The target is an HTH hxlR-type domain-containing protein from Mycobacteriales.

Target sequence: MQAGAYIDSVSESSTLAYDVFAKKCPSRQVFEHVTGKWGALVLGTLGTGPQRFGEIRAQVEGISDRMLTQTLRTLCDDGLAVRATASPAHPDYQLTDAGQVVAVAVRTLIAAVEAAMERGAGG

Starting binder sequence: QKSSAFISFLKKFLKYLKSDKKDKKKLYEEFLTIEGLKKKLKEFEKEFGKDSEITKFFREVVEAAKKVEGNPSVAEIFIAQILLEIAVKIASLQ

Predicted starting complex, target first:
Amino acid sequence: MQAGAYIDSVSESSTLAYDVFAKKCPSRQVFEHVTGKWGALVLGTLGTGPQRFGEIRAQVEGISDRMLTQTLRTLCDDGLAVRATASPAHPDYQLTDAGQVVAVAVRTLIAAVEAAMERGAGG
Amino acid sequence: QKSSAFISFLKKFLKYLKSDKKDKKKLYEEFLTIEGLKKKLKEFEKEFGKDSEITKFFREVVEAAKKVEGNPSVAEIFIAQILLEIAVKIASLQ
Repeated sequence: MQAGAYIDSVSESSTLAYDVFAKKCPSRQVFEHVTGKWGALVLGTLGTGPQRFGEIRAQVEGISDRMLTQTLRTLCDDGLAVRATASPAHPDYQLTDAGQVVAVAVRTLIAAVEAAMERGAGG
Repeated sequence: QKSSAFISFLKKFLKYLKSDKKDKKKLYEEFLTIEGLKKKLKEFEKEFGKDSEITKFFREVVEAAKKVEGNPSVAEIFIAQILLEIAVKIASLQ
């Protein structure tokens, strides 16, 4: 299945476009999850490849086990990550294809903010 | 697999934002000029349709880019936010 088929289906409905901006909808909730401090940081960590819970925790300074569990569950419920618990040889978590694209987009926003701060700091 | 027009633009914009001044100017001239963005918009129209939500969001990128010459940092943040909204919308349709 190509992403174009999904996008074409949504593009034929102006009502869906209105719902995204005017009311709570799945994409708006996902936006909030991935722009939150912990969501953005965990996505960034998983962007380098699959990782165990403890490896993620070590890389996201200040996150509690409870908050990391909640963040990973939310990302999985959103379809951005998957838990690979069926094999001891596999890392606990990895990004889906959709999660990889969202992670790059989150990094892009962070990079734009950092570039703006650098210009101000250089002045 | 997500759209190649969107993914290619997103990755190139990230590279642009992380580049130093010399490479930034070269990358800007490759794809962030109004002419370059209008060519990319035509790719979106062909791939997604002229009236699709994704194509409508990318038109906002073109409009924001017209402001880059005056306030590049603000326009770049706004463009990045639109690209994230596109990425999230695509992901929510999976």

All structures and outcomes here come from computational prediction, and none has been measured.

## Variant 1: Val88His

Val88, on binder helix 5, rests against target Ser27, Val30 and Phe31. With histidine there, predicted engagement of the target wanes sharply, and the starting design remains the current lead. The variant cannot be placed reliably on the target. A polar ring probably fits poorly against this largely hydrophobic patch.

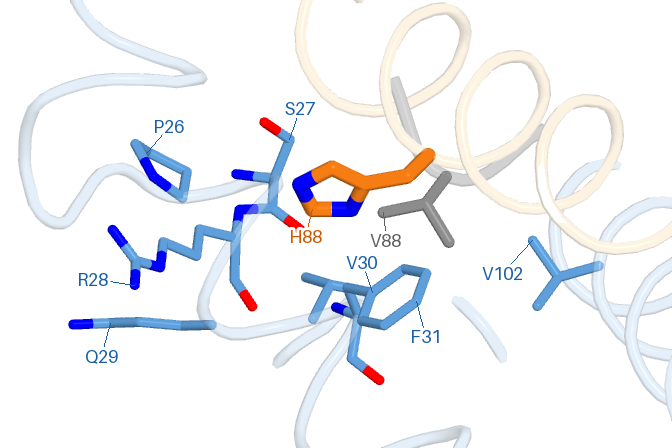
Val88His overlaid on the earlier pose near target Ser27, Val30 and Phe31, with the old side chain gray, the new one orange and target residues blue. Each close-up shows one of several predicted models, with close polar atoms joined by dashes; the text counts only contacts that most of the models share.

## Variant 2: Glu76Asp

Glu76, on binder helix 5, forms a salt bridge with target Arg119. The Glu76Asp variant is predicted to bind far worse and is dropped. No dependable binding geometry emerges. Aspartate keeps the charge but is one methylene shorter, so reach to the arginine may be what matters.

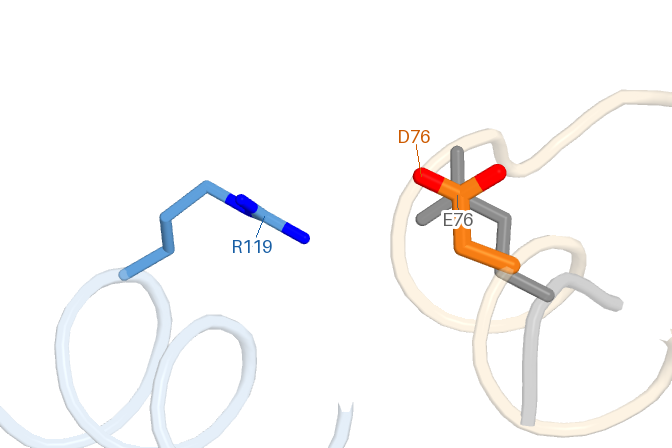
Glu76Asp with target Arg119.

## Variant 3: Asp23Glu

Asp23, on binder helix 2, has no consistent contact with the target. Scoring Asp23Glu suggests much better binding, and this variant becomes the current lead. Glu23 also stays off the target, so contacts do not explain the gain. Glutamate's greater helix propensity could help the binder's own fold.

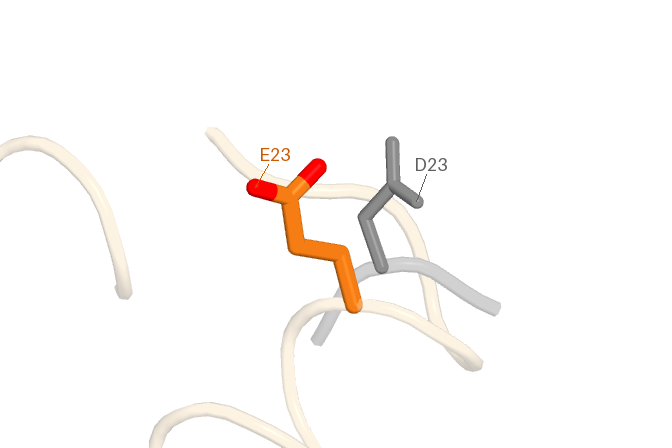
Asp23Glu, with no target residue near enough to draw.

## Variant 4: Leu10Glu/Ile77Phe

Leu10, on binder helix 1, lies against target Val104, Ala105 and Thr108, while Ile77 on helix 5 meets target Ala112 and Val113. The pair's predicted effect on binding is strongly unfavorable, and neither mutation is kept.

Glu10 hydrogen-bonds to the backbone of Ala105 but leaves Thr108. Phe77 trades Ala112 for target Leu109, and binder Leu84 loses target Val106. New contacts from binder Ala87 and Ser92 do not compensate. Either a charge on a nonpolar surface or the bulkier ring could be responsible.

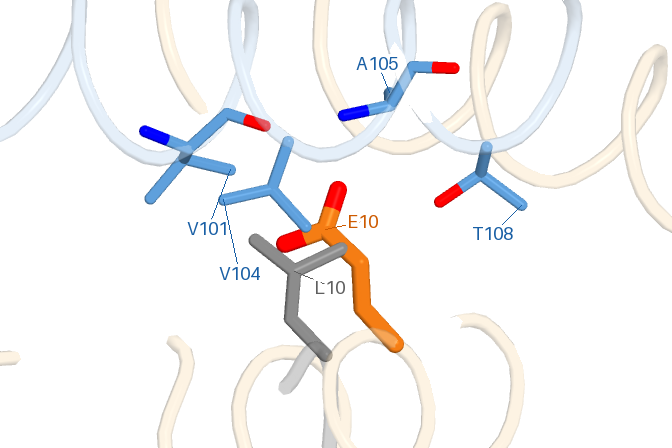
Leu10Glu beside target Val101, Val104, Ala105 and Thr108.

## Variant 5: Val88Ile

In the current lead, binder Val88 touches target Ser27 and Val30. The computed verdict on Val88Ile is an improved binder, and the mutation is carried forward. Ile88 holds both contacts and reaches target Phe31, while binder Phe57 picks up target Phe21. Unlike histidine, isoleucine adds size while staying aliphatic and branched, which probably fills the patch more snugly.

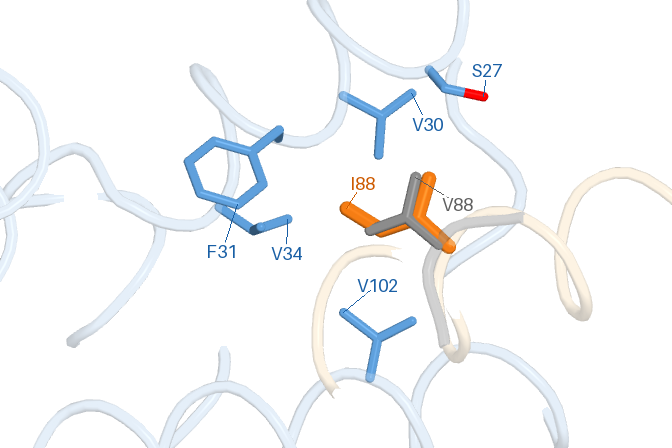
Val88Ile among target Ser27, Val30, Phe31, Val34 and Val102.

## Variant 6: Tyr16Glu/Glu85Leu

Tyr16, on binder helix 1, makes no regular target contact, and Glu85 on helix 5 leans on target Phe21 and Phe31. Together the mutations appear to compromise predicted binding severely, and both are discarded. The complex is too uncertain to read contacts from. Losing the tyrosine might disturb the binder's fold, or position 85 might need its charge.

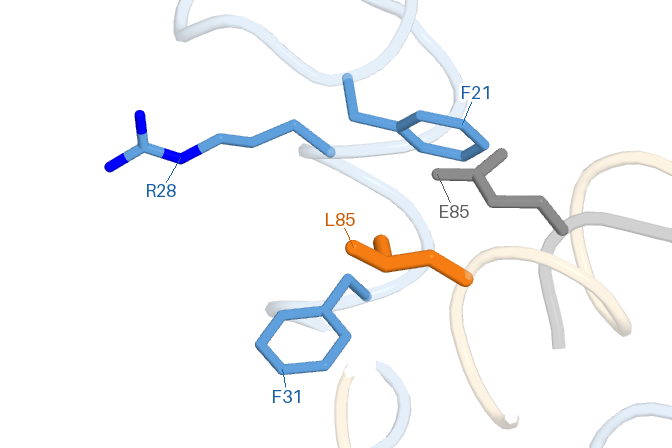
Glu85Leu near target Phe21, Arg28 and Phe31.

## Variant 7: Phe57Asn/Ala80Ser

Phe57, on binder helix 4, touches target Phe21, and Ala80 on helix 5 sits against target Thr108 and Leu109. Modelled engagement falls steeply in this variant, so the current lead stands.

Asn57 leaves the target, and binder Glu85 also loses Phe21. Ser80 keeps alanine's neighbors but brings a hydroxyl into a close, mostly nonpolar contact. That may be costly, although the two mutations cannot be separated here.

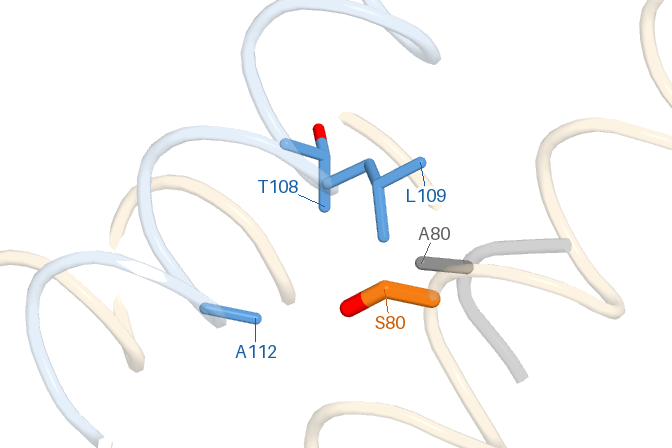
Ala80Ser against target Thr108, Leu109 and Ala112.

## Variant 8: Phe57Leu/Glu85Asp

Binder Phe57 and Glu85 both contact target Phe21, and Glu85 also meets target Phe31. This variant is expected to bind about as well as the current lead, which stays in place.

Leu57 makes no lasting target contact, and Asp85 only grazes target Ser27 and Phe31. The Phe21 contacts therefore look dispensable, and their loss alone is unlikely to explain variant 7. Keeping position 57 hydrophobic and position 85 acidic may be enough.

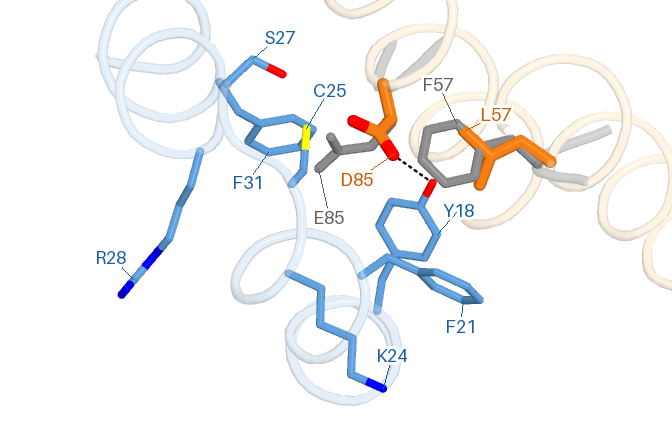
Phe57Leu/Glu85Asp with nearby target residues, including Phe21, Ser27, Arg28 and Phe31.

## Variant 9: Ser73Pro

Ser73, near the start of binder helix 5, touches target Ala116 and hydrogen-bonds to target Arg119. Scoring Ser73Pro suggests essentially unchanged binding, and it is not adopted.

Pro73 rests against both residues without the hydrogen bond. Binder Pro72 loses Arg119, and binder Glu85 loses target Phe21. Proline is often tolerated in a helix's first turn, and its packing may substitute for the lost bond.

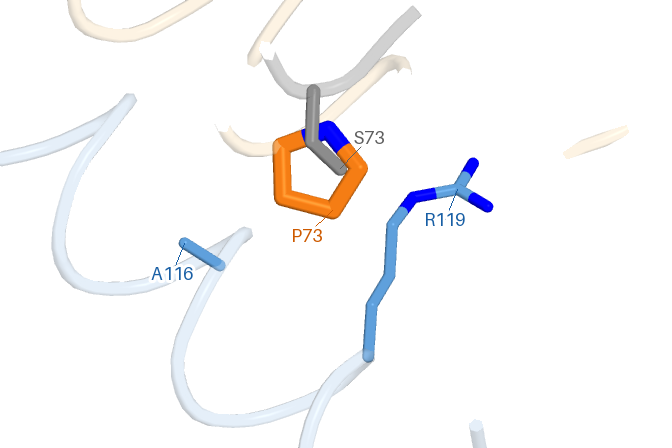
Ser73Pro beside target Ala116 and Arg119.

## Variant 10: Leu84Tyr

Leu84, on binder helix 5, nestles among target Phe31, Val34, Ala105 and Val106. The computed effect of Leu84Tyr is highly unfavorable, and leucine stays.

Tyr84 hydrogen-bonds to the backbone of Phe31 but loses Ala105, and the binder shifts. Binder Phe78, Gln81 and Glu85 gain contacts with target Tyr6, Phe21 and Val20, respectively. Meanwhile binder Ile77 loses target Val113, and binder Phe57 and Glu85 lose Phe21. Tyrosine seems too large for the pocket, displacing the helix at a cost the new contacts cannot repay.

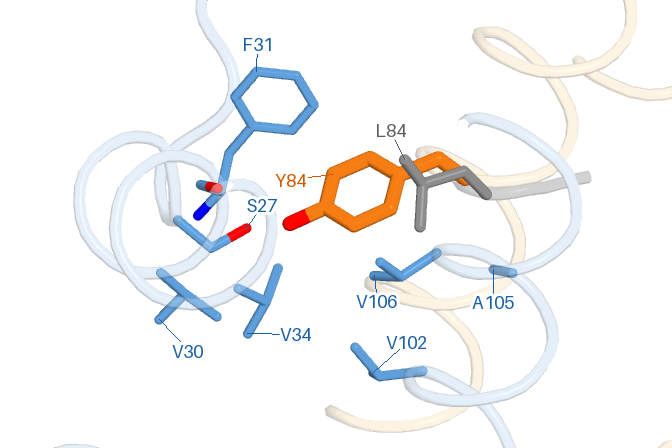
Leu84Tyr among target Phe31, Val34, Ala105 and Val106.

## Variant 11: Phe13Ile/Leu17Val

On binder helix 1, Phe13 touches target Thr108, and Leu17 covers target Thr108, Ala111 and Ala112. The predicted verdict is a badly impaired binder, and the pair is set aside. No trustworthy complex results. Both replacements are smaller and beta-branched, so either could loosen the packing or destabilize the helix.

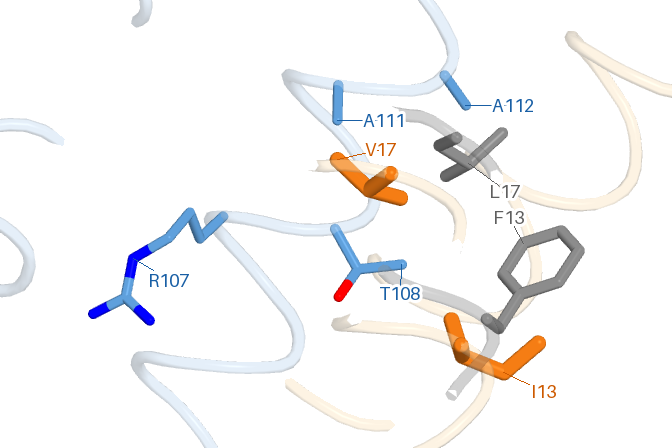
Phe13Ile/Leu17Val overlaid on the earlier pose, near target Arg107, Thr108, Ala111 and Ala112.

## Variant 12: Pro72Val/Ala91Glu

At opposite ends of binder helix 5, Pro72 touches target Arg119 and Ala91 brushes target Leu80, Ala98 and Val102. The pair appears to weaken predicted binding greatly and is not retained. The binder's placement becomes uncertain. Glutamate may clash with the hydrophobic residues around position 91, though a contribution from Val72 cannot be excluded.

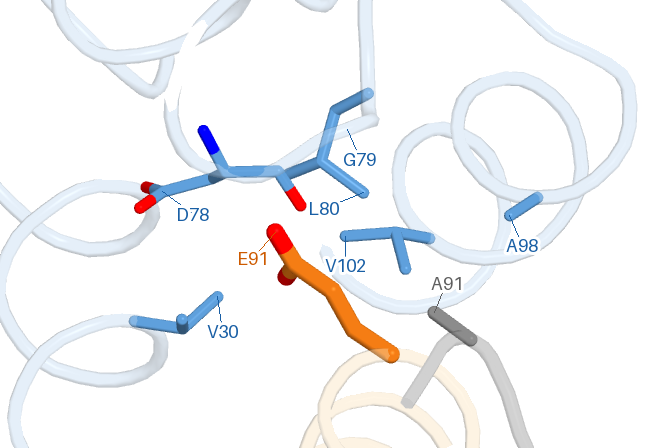
Ala91Glu overlaid on the earlier pose, near target Asp78, Leu80, Ala98 and Val102.

## Variant 13: Phe78Arg/Ser92Leu

On binder helix 5, Phe78 touches target Ala17, while Ser92 has no stable target contact in the current lead. Predicted engagement strengthens with this pair, and the variant becomes the current lead.

Leu92 settles against target Pro26 and Ser27, Arg78 makes no persistent target contact, and binder Phe57 loses target Phe21. Leucine plausibly extends the nonpolar packing beyond binder Ile88, but arginine may also help by making the binder's surface more polar. Neither mutation is tested alone.

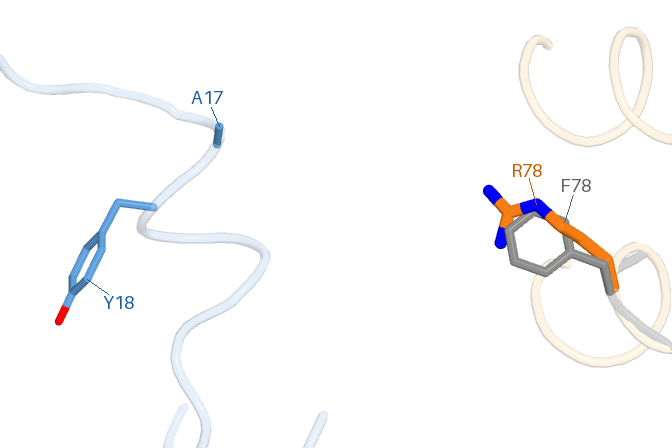
Phe78Arg near target Ala17 and Tyr18.

## Variant 14: Lys18Gln/Pro72Glu

Lys18, on binder helix 1, just reaches target Ala111, and binder Pro72 lies against target Arg119. The variant is predicted to bind about equally well, leaving the current lead unchanged.

Gln18 loses the faint contact, while Glu72 keeps the packing and adds a salt bridge to Arg119. An exposed ion pair may add little when binder Glu76 already pairs with that arginine. Proline itself does not seem essential at position 72.

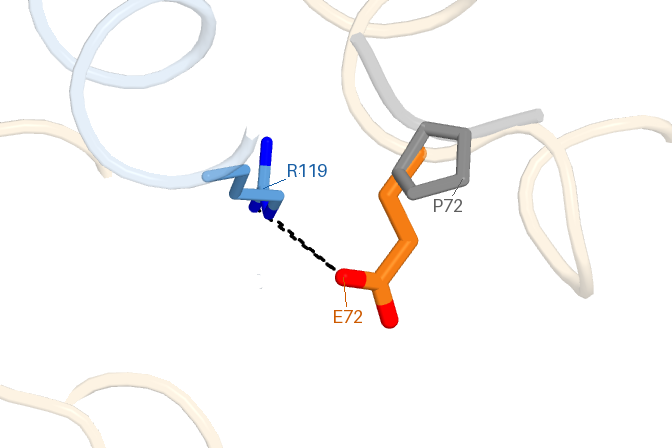
Pro72Glu with target Arg119.

## Variant 15: Lys2Asn/Leu10Trp

Binder Lys2 sits in a loop without a steady target partner, and binder Leu10 spans target Val104, Ala105 and Thr108. Scoring the pair suggests far poorer binding, so neither mutation is kept.

Asn2 remains off the target. Trp10 touches Val104 and Thr108 and hydrogen-bonds to the latter, but loses Ala105. Binder Phe6 and Ile7 both lose target Val101, although binder Ala91 gains target Ala98. The bulky indole is the likelier cause, perhaps propping helix 1 away from the target.

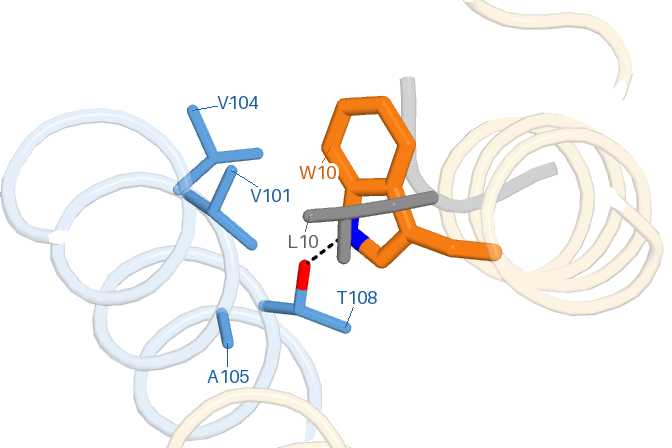
Leu10Trp beside target Val101, Val104, Ala105 and Thr108.

## Variant 16: Leu10Val

Binder Leu10 again starts in contact with target Val104, Ala105 and Thr108. The predicted effect of Leu10Val on binding is unfavorable, and leucine is retained.

Val10 reaches only Val104, and new contacts of binder Ala87 with target Val101 and binder Ala91 with target Ala98 do not make up the loss. Taken with the glutamate and tryptophan variants, this suggests that leucine has the length and shape to cover all three residues.

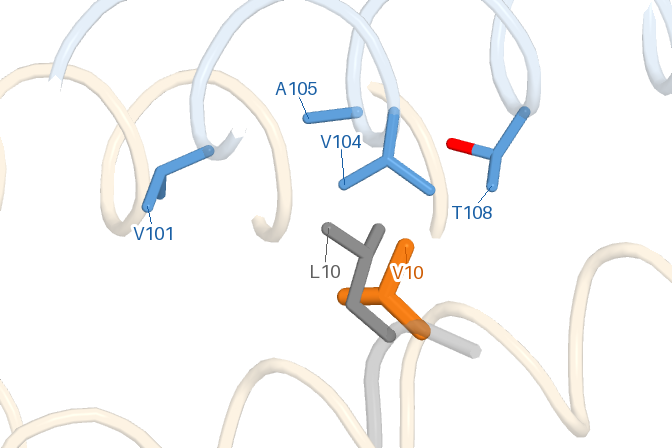
Leu10Val beside target Val101, Val104, Ala105 and Thr108.

## The resulting design and what the target favors

The best design is variant 13, carrying Asp23Glu/Phe78Arg/Val88Ile/Ser92Leu. It is predicted to bind far better than the starting design, with a confidently modelled interface.

Final binder sequence: QKSSAFISFLKKFLKYLKSDKKEKKKLYEEFLTIEGLKKKLKEFEKEFGKDSEITKFFREVVEAAKKVEGNPSVAEIRIAQILLEIAIKIALLQ

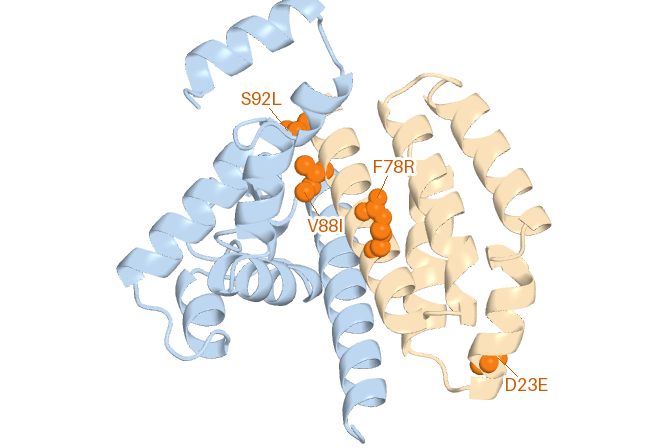
The whole final complex, with the target pale blue, the binder pale orange and side chains that differ from the start as orange spheres.

The predictions favor closely fitted nonpolar side chains on binder helices 1 and 5, laid along the target helix from Val101 to Arg119. On helix 1, Phe6 and Ile7 cover target Val101, position 10 prefers leucine, and Phe13, Leu14 and Leu17 gather around target Thr108. On helix 5, the favored set is Ile77, a small Ala80, Leu84 in the pocket by target Phe31, and Ile88 against target Ser27, Val30 and Phe31. Leu92 extends this surface to target Pro26, although its gain is shared with Arg78.

At the polar edge, the predictions favor a full-length glutamate at binder position 76 for target Arg119. In the final model, binder Glu85 also pairs with target Arg28, and binder Lys89 hydrogen-bonds to target Ser27. Glu23 is worth keeping despite lying off the interface. Binder positions 72 and 73 allow some variation, and contact with target Phe21 seems optional.

The predictions disfavor tyrosine at binder position 84, histidine at 88, and shortening at 10 or 76. Evidence from paired mutations also cautions against bulk at 10 or 77, polar groups at 10, 80 or 91, and smaller residues at 13 and 17. None of the new hydrogen bonds at positions 10 and 84 rescues a variant that disturbs the nonpolar fit.